Designing a minibinder for a dioxygenase ferredoxin subunit

The target is the 3-phenylpropionate/trans-cinnamate dioxygenase ferredoxin subunit from Sphingobacteriaceae.

Target sequence: MQKKTQTRLFHFLIFMHMKWHKIPSAALTSSAAIQLLRIDGKAFCLVNDHGEWYATSAKCPHAGANLGEGWCEQGQLVCPYHRHHFDLSIGKGAPGQYNAVRVYPLEWRDNELYIQLPQSLWQKCLSLLK

Starting binder: MSRSEEIYIARQEILYHILKEAKKINGDGKHLDEEKLSPKVKAGVDFLRKLIKKYGVEKITDEFDNGINILDPLNDEVVDFYDKIYLNQ

The predicted pose of the binder on its target:
């Protein structure tokens, strides 16, 4: 079991790798319930569920499906392949799935929507290892 | 903390220390001089290369960038490596 002090230090370090990005205004006028967007090399799903906006990671952890090809049901993002369900607010998979998607913070700044995305440390390391 | 948080912290810490040391050594952080790496960071590099050989880059990228499956044995290997090298020695 990790010590609480080390866990809090690690969460602080992870927070320092997050950046806010403006979502393109064209995405806000789209009629699509789910849009696959890419900002600063990071793909994510922008979701409008009955007027409420959410953002999730783009790939289903079960089979790697594009979640942008899914749909929404009662606050849940549904994967198009095996119909795994993920809570739009917290990303937790339905009971029995044992998985989760990442949920990204969204913030309105006047009439513009901003998303907080991590820099992909894996992609940076991968480029060094090649 | 939850298992998914434990997995995420372990992977990010491994990756962060490689990037930090690469930048310290080269300044631009775009090159890896493996001969100058500390033992911990070199172990992390070696671990990631073994992981790539075992699971493939596409599988690791999906798990690291797009979500977490807590039942995937890839994540157990990441946590076990992190615990051995960074926490419990």
């Amino acid at each position: 079991m990790q010590k609480k002090t080390q866990t809090r230090l690690f969460h602080f370090l992870i927070f320092m790798h997050m950046k806010w990005h403006k979502i393109p205004s064209a995405a806000l006028t789209s009629s699509a319930a789910i849009q696959l967007l890419r900002i600063d090399g990071k793909a994510f799903c922008l979701v409008n569920d009955h007027g409420e906006w959410y953002a999730t990671s783009a790939k289903c952890p079960h089979a790697g499906a594009n979640l942008g090809e899914g749909w929404c049901e009662q606050g849940q993002l549904v994967c198009p392949y095996h119909r795994h369900h993920f809570d739009l607010s917290i990303g937790k998979g339905a009971p029995g799935q044992y998985n989760a998607v990442r949920v990204y913070p969204l913030e309105w700044r006047d009439n513009e929507l901003y998303i907080q995305l991590p820099q992909s440390l894996w992609q940076k390391c991968l480029s060094l290892l090649k | 903390m939850s298992r998914s948080e434990e997995i995420y912290i372990a992977r990010q810490e491994i990756l962060y220390h490689i990037l930090k040391e690469a930048k310290k050594i080269n300044g631009d952080g775009k090159h890896l001089d493996e001969e100058k790496l500390s033992p911990k960071v070199k172990a992390g590099v070696d671990f990631l290369r073994k992981l790539i050989k075992k699971y493939g880059v596409e599988k690791i990228t999906d798990e690291f960038d797009n979500g977490i499956n807590i039942l995937d044995p890839l994540n157990d290997e990441v946590v076990d490596f992190y615990d051995k090298i960074y926490l419990n020695q």

Every structure and binding outcome here is a computational prediction, not a measurement.

1. Q: What do the substitutions K30V, in a binder loop, and T61W, in helix 3, do to the starting template? A: Predicted affinity is about unchanged, so the template stays. Binder T61 hydrogen-bonds to target W122 and packs against it. Tryptophan keeps the packing, reaches target Q123 and bonds instead to the backbone of target G41, perhaps an even trade. Position 30 only grazes target L128 either way.

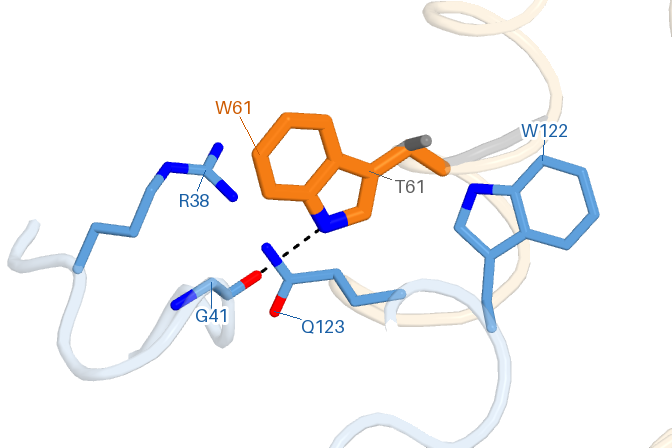
T61W, with the old side chain gray, the new one orange and target R38, G41, W122 and Q123 blue. Throughout, dashed lines are the polar contacts of just the one model drawn; the description keeps to bonds found in a majority of the models.

2. Q: How does a candidate with I18P, I60Q and N66I fare? A: It is predicted to bind far more weakly and is discarded. No reliable pose emerges, so explanations are tentative. Proline may disrupt helix 1 where binder I18 meets target C125, while glutamine puts a polar group where I60, in helix 3, rests on target W122. Loop residue N66 had only brushed target A58 and K59.

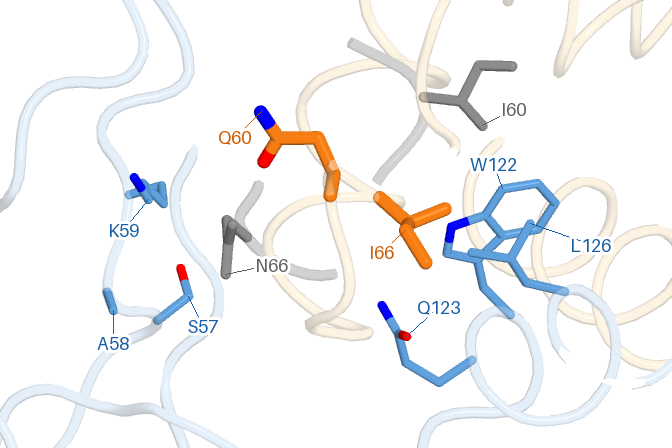
N66I and I60Q laid onto the template's pose, near target K59, W122 and L126.

3. Q: What happens with T61A alone? A: The predicted effect is roughly neutral, and the template is kept. Alanine gives up the hydrogen bond to target W122 but packs against it and target Q123. The pose shifts, and binder R11 and Q12 engage W122 as I52 and I60 leave it. The threonine's bond appears dispensable, perhaps because other contacts compensate.

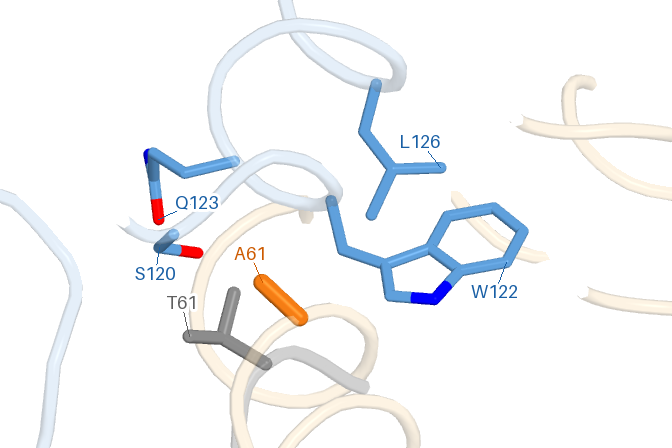
T61A, with the old binder laid onto the new pose, beside target W122 and Q123.

4. Q: What comes of E13F in helix 1 together with I70E in a loop? A: Predicted affinity rises, and this candidate becomes the template. Binder I70 had no lasting contact, whereas E70 packs against target Y98 and forms a backbone-to-backbone hydrogen bond with it. E13 had grazed target L13, and F13 finds no consistent partner here. The loop contact is a plausible cause, though neither substitution is tested alone.

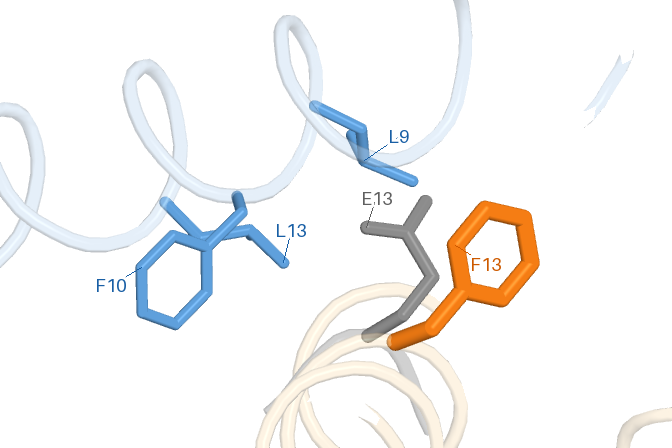
E13F near target L9, F10 and L13.

5. Q: How do L15E in helix 1 and T61Y in helix 3 affect binding? A: Predicted affinity falls, so neither is kept. Binder L15 lies against target L121, W122 and C125, and glutamate puts a charge on that same nonpolar patch in a shifted pose. Y61 makes the contacts that tryptophan made in the first candidate, so burying the charge is the likelier cost.

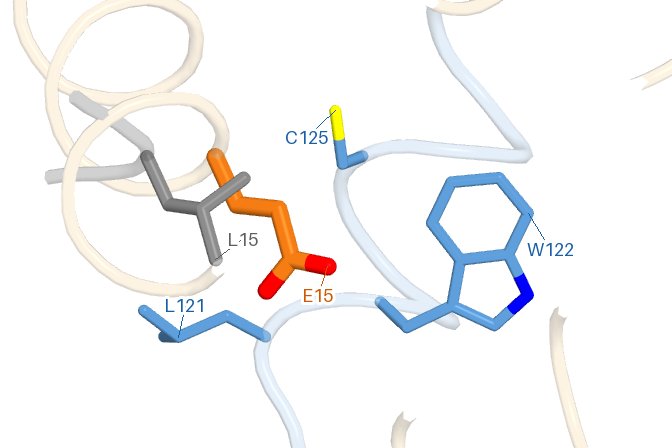
L15E against target L121, W122 and C125.

6. Q: What about E70G with Y82V, in helix 4? A: The pair is expected to reduce affinity and is dropped. Binder G70 loses the packing and backbone bond with target Y98 and only skims target P61, while V82 cannot make the tyrosine's hydrogen bond to target Q6. The pose moves, and binder I68 and L71 lose contacts too, suggesting that glycine may loosen the loop.

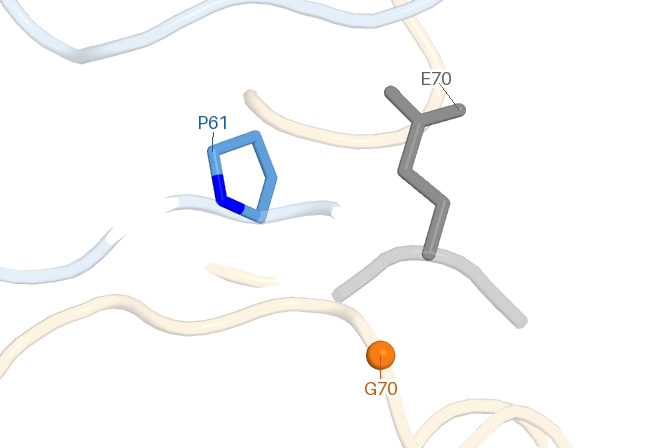
E70G, with the old binder laid onto the new pose, near target P61.

7. Q: What is the effect of combining T61I with Y82K and L87D in helix 4? A: The predicted effect is strongly negative, and the template stands. In it, binder T61 bonds to target W122, Y82 bonds to target Q6, and L87 lightly touches Q6. The candidate has no dependable pose to explain the loss. Position 61 has accepted both small and large residues, which casts some suspicion on the new charges in helix 4.

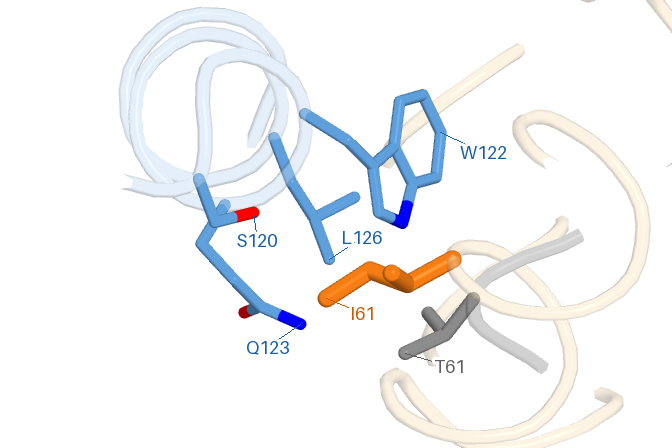
T61I laid onto the template's pose, near target S120, W122, Q123 and L126.

8. Q: How does the binder respond to I9L in helix 1 and I60V in helix 3? A: It is predicted to bind more weakly, so both are set aside. Binder position 9 still packs on target F10, and position 60 on target W122, leaving the result unexplained by contacts. Altered branching or the smaller valine may fit these aromatic rings less snugly.

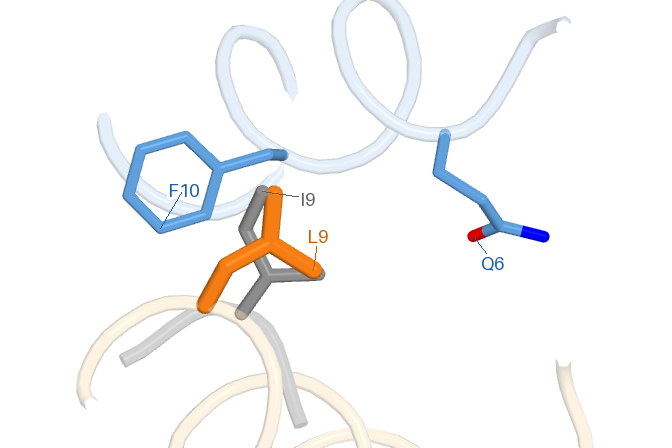
I9L beside target Q6 and F10.

9. Q: What does Q12E, in helix 1, do by itself? A: Predicted affinity increases, making this the new template. Binder residue 12 hardly reaches target L121 before or after, so the benefit seems indirect. Elsewhere, binder E63 and D65 gain salt bridges with target K59 and K42, and N66 bonds to the backbone of target A43, although some packing is lost. Extra negative charge may suit this lysine-bearing surface.

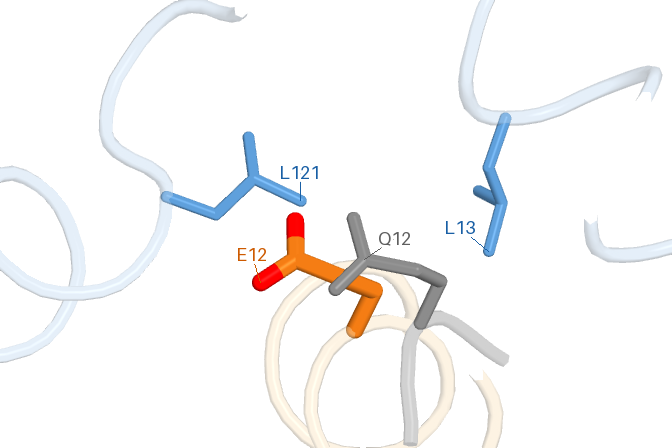
Q12E near target L13 and L121.

10. Q: What follows from E6Y and K20E in helix 1, plus L71K in a loop? A: They are expected to enhance affinity, and all are carried into the template. Binder K71 keeps leucine's packing on target H62 and A63 and adds a hydrogen bond to H62, as a long chain with a polar tip can. Y6 newly brushes target Q6, and position 20 stays without a stable contact. The added bond may help, but its share is not isolated.

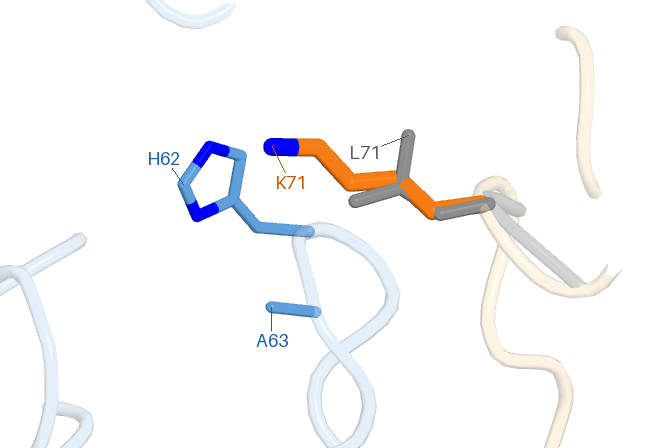
L71K against target H62 and A63.

11. Q: What do F13Y and L87F change? A: Predicted affinity holds about level, and the template is unaltered. Binder F13 by now packs on target L9, and tyrosine does likewise, apparently gaining nothing from its hydroxyl. F87 lies more fully against target Q6 than leucine did, without evident benefit.

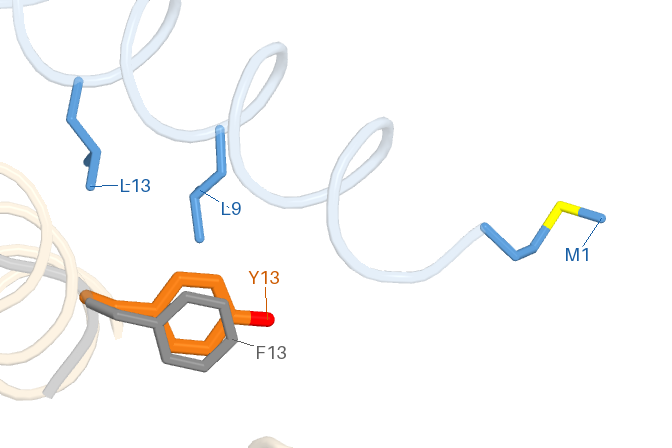
F13Y near target M1, L9 and L13.

12. Q: What is the result of F64Y in helix 3? A: Predicted affinity falls sharply, and phenylalanine is retained. Either ring packs on target W122, but with tyrosine, binder L48 leaves W122, and E63 and D65 lose their salt bridges to target K59 and K42, despite new contacts elsewhere. The only addition is a hydroxyl, which probably fits poorly in this nonpolar cluster and disturbs its neighbors.

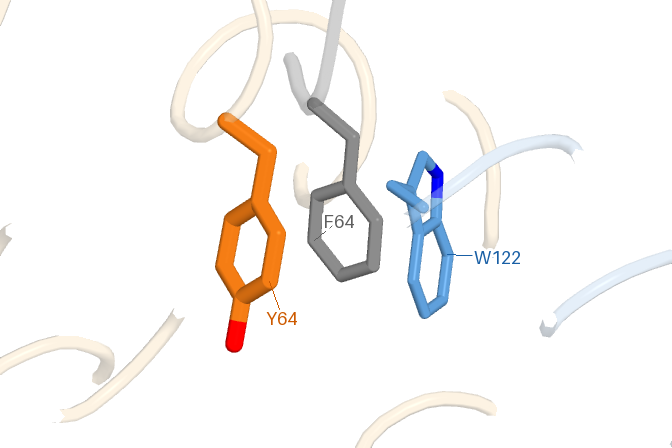
F64Y beside target W122.

13. Q: How does a candidate with E63D in helix 3 and the loop substitutions H31Y and K71R compare? A: Predicted affinity decreases, so it is not adopted. Binder D63 loses glutamate's salt bridge to target K59, plausibly because it is shorter. R71 reproduces lysine's contacts with target H62 and A63, and position 31 remains at the fringe of target L128. The missing bridge is the most visible explanation.

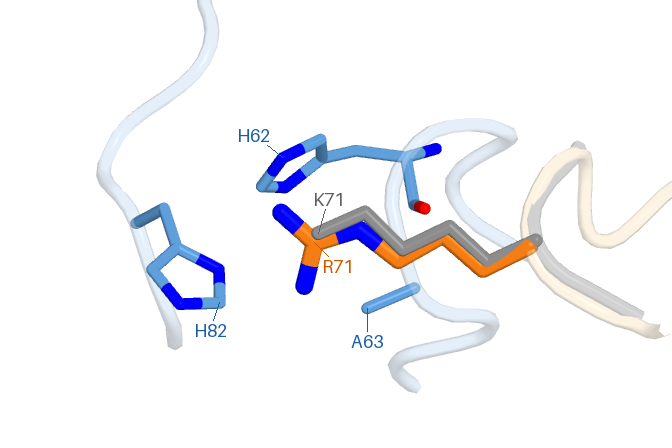
K71R near target H62, A63 and H82.

14. Q: What happens with A22S, D65K and N66G? A: The predicted effect is negative, and the template remains. In helix 3, binder D65 pairs with target K42 and hydrogen-bonds to target S120 and Q123. Lysine keeps none of this and may be repelled by K42. Glycine loses the bonds from binder N66 to target R38 and the backbone of target A43. Position 22 stays marginal to target L128.

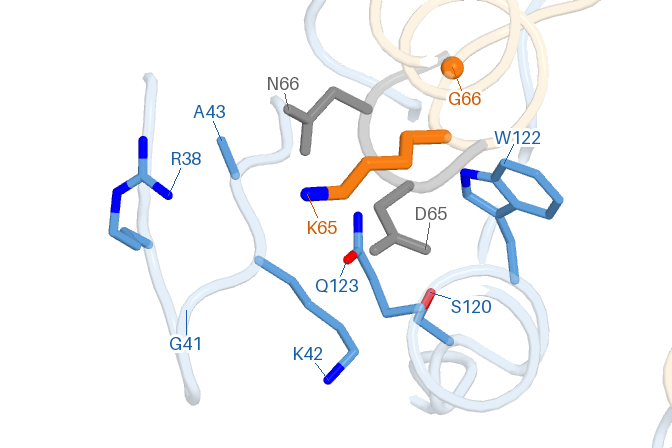
D65K and N66G near target R38, K42, A43, S120 and Q123.

15. Q: What about Y16M in helix 1, with K30Q and L32I in a loop? A: The candidate is predicted to bind about as tightly as the template, which stays. Binder M16 keeps tyrosine's contact with target L13 but not target F12. I32 settles against target L128, which leucine only grazed, and position 30 remains peripheral. Small gains and losses may cancel.

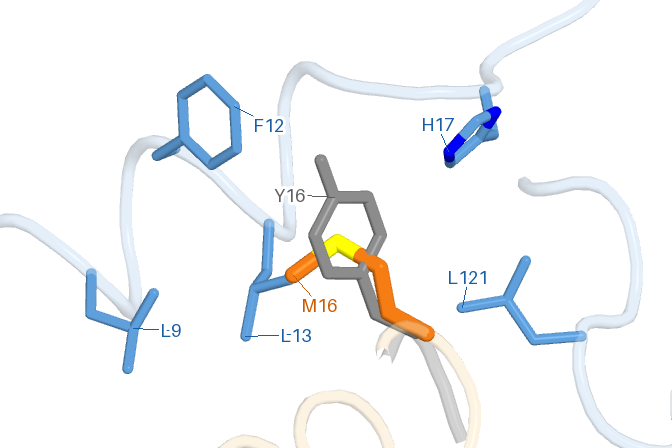
Y16M near target F12, L13 and H17.

16. Q: How do F13Y, I60M and D65F work together? A: They are expected to reduce affinity greatly and are not kept. Binder F65 packs on target W122 but forfeits aspartate's salt bridge and hydrogen bonds. In the shifted pose, M60 still meets W122 and adds a backbone bond, Y13 moves from target L9 to Q6, and binder T61 and V57 lose their contacts. F13Y was tolerated earlier, pointing toward the helix 3 substitutions.

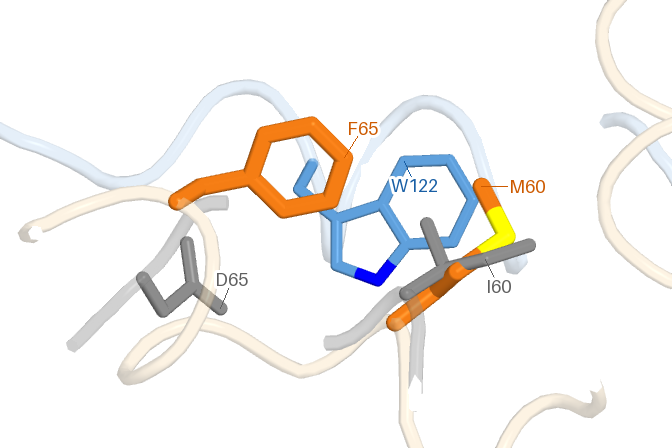
D65F and I60M, with the old binder laid onto the new pose, beside target W122.

The best design is candidate 10, carrying E6Y, Q12E, E13F, K20E, I70E and L71K. It is predicted to bind far more tightly than the starting binder, with a confidently modelled interface.

Final sequence: MSRSEYIYIAREFILYHILEEAKKINGDGKHLDEEKLSPKVKAGVDFLRKLIKKYGVEKITDEFDNGINEKDPLNDEVVDFYDKIYLNQ

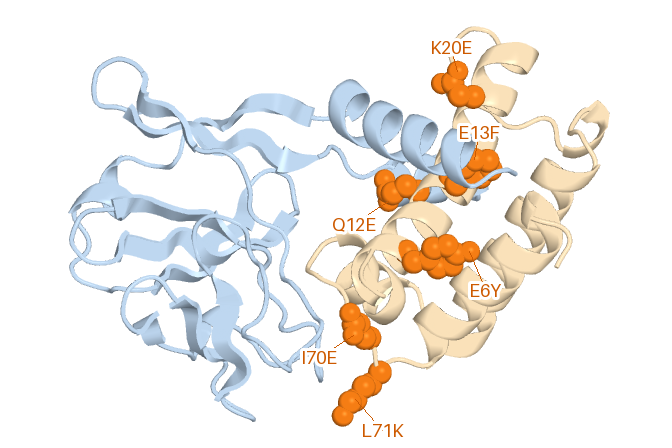
The final complex, with the target pale blue, the binder pale orange and side chains that differ from the start as orange spheres.

The predictions favor a nonpolar cradle for the target helix bearing L121, W122 and C125, built from binder L15, I18, L19, L48, I52, I60 and F64. Binder I9, F13 and Y16 cover target L9, F10, F12 and L13. Position 61 is comparatively tolerant.

Beside this core, the models favor acids: binder D62 and E63 for target K59, and D65 for target K42, with E12 apparently helping indirectly. Binder N66 offers an amide to target R38 and A43, and loop residues 69 to 71 follow target P61 to G64, with E70 now bonded to the P61 backbone and a long, polar-tipped residue suiting position 71.

The clearest thing to avoid is a hydroxyl on the ring at binder position 64. On evidence from combined substitutions, the predictions also disfavor charged or polar groups at 15 and 60, proline at 18, a shorter acid at 63, removing the acid at 65, and glycine at 66 or 70.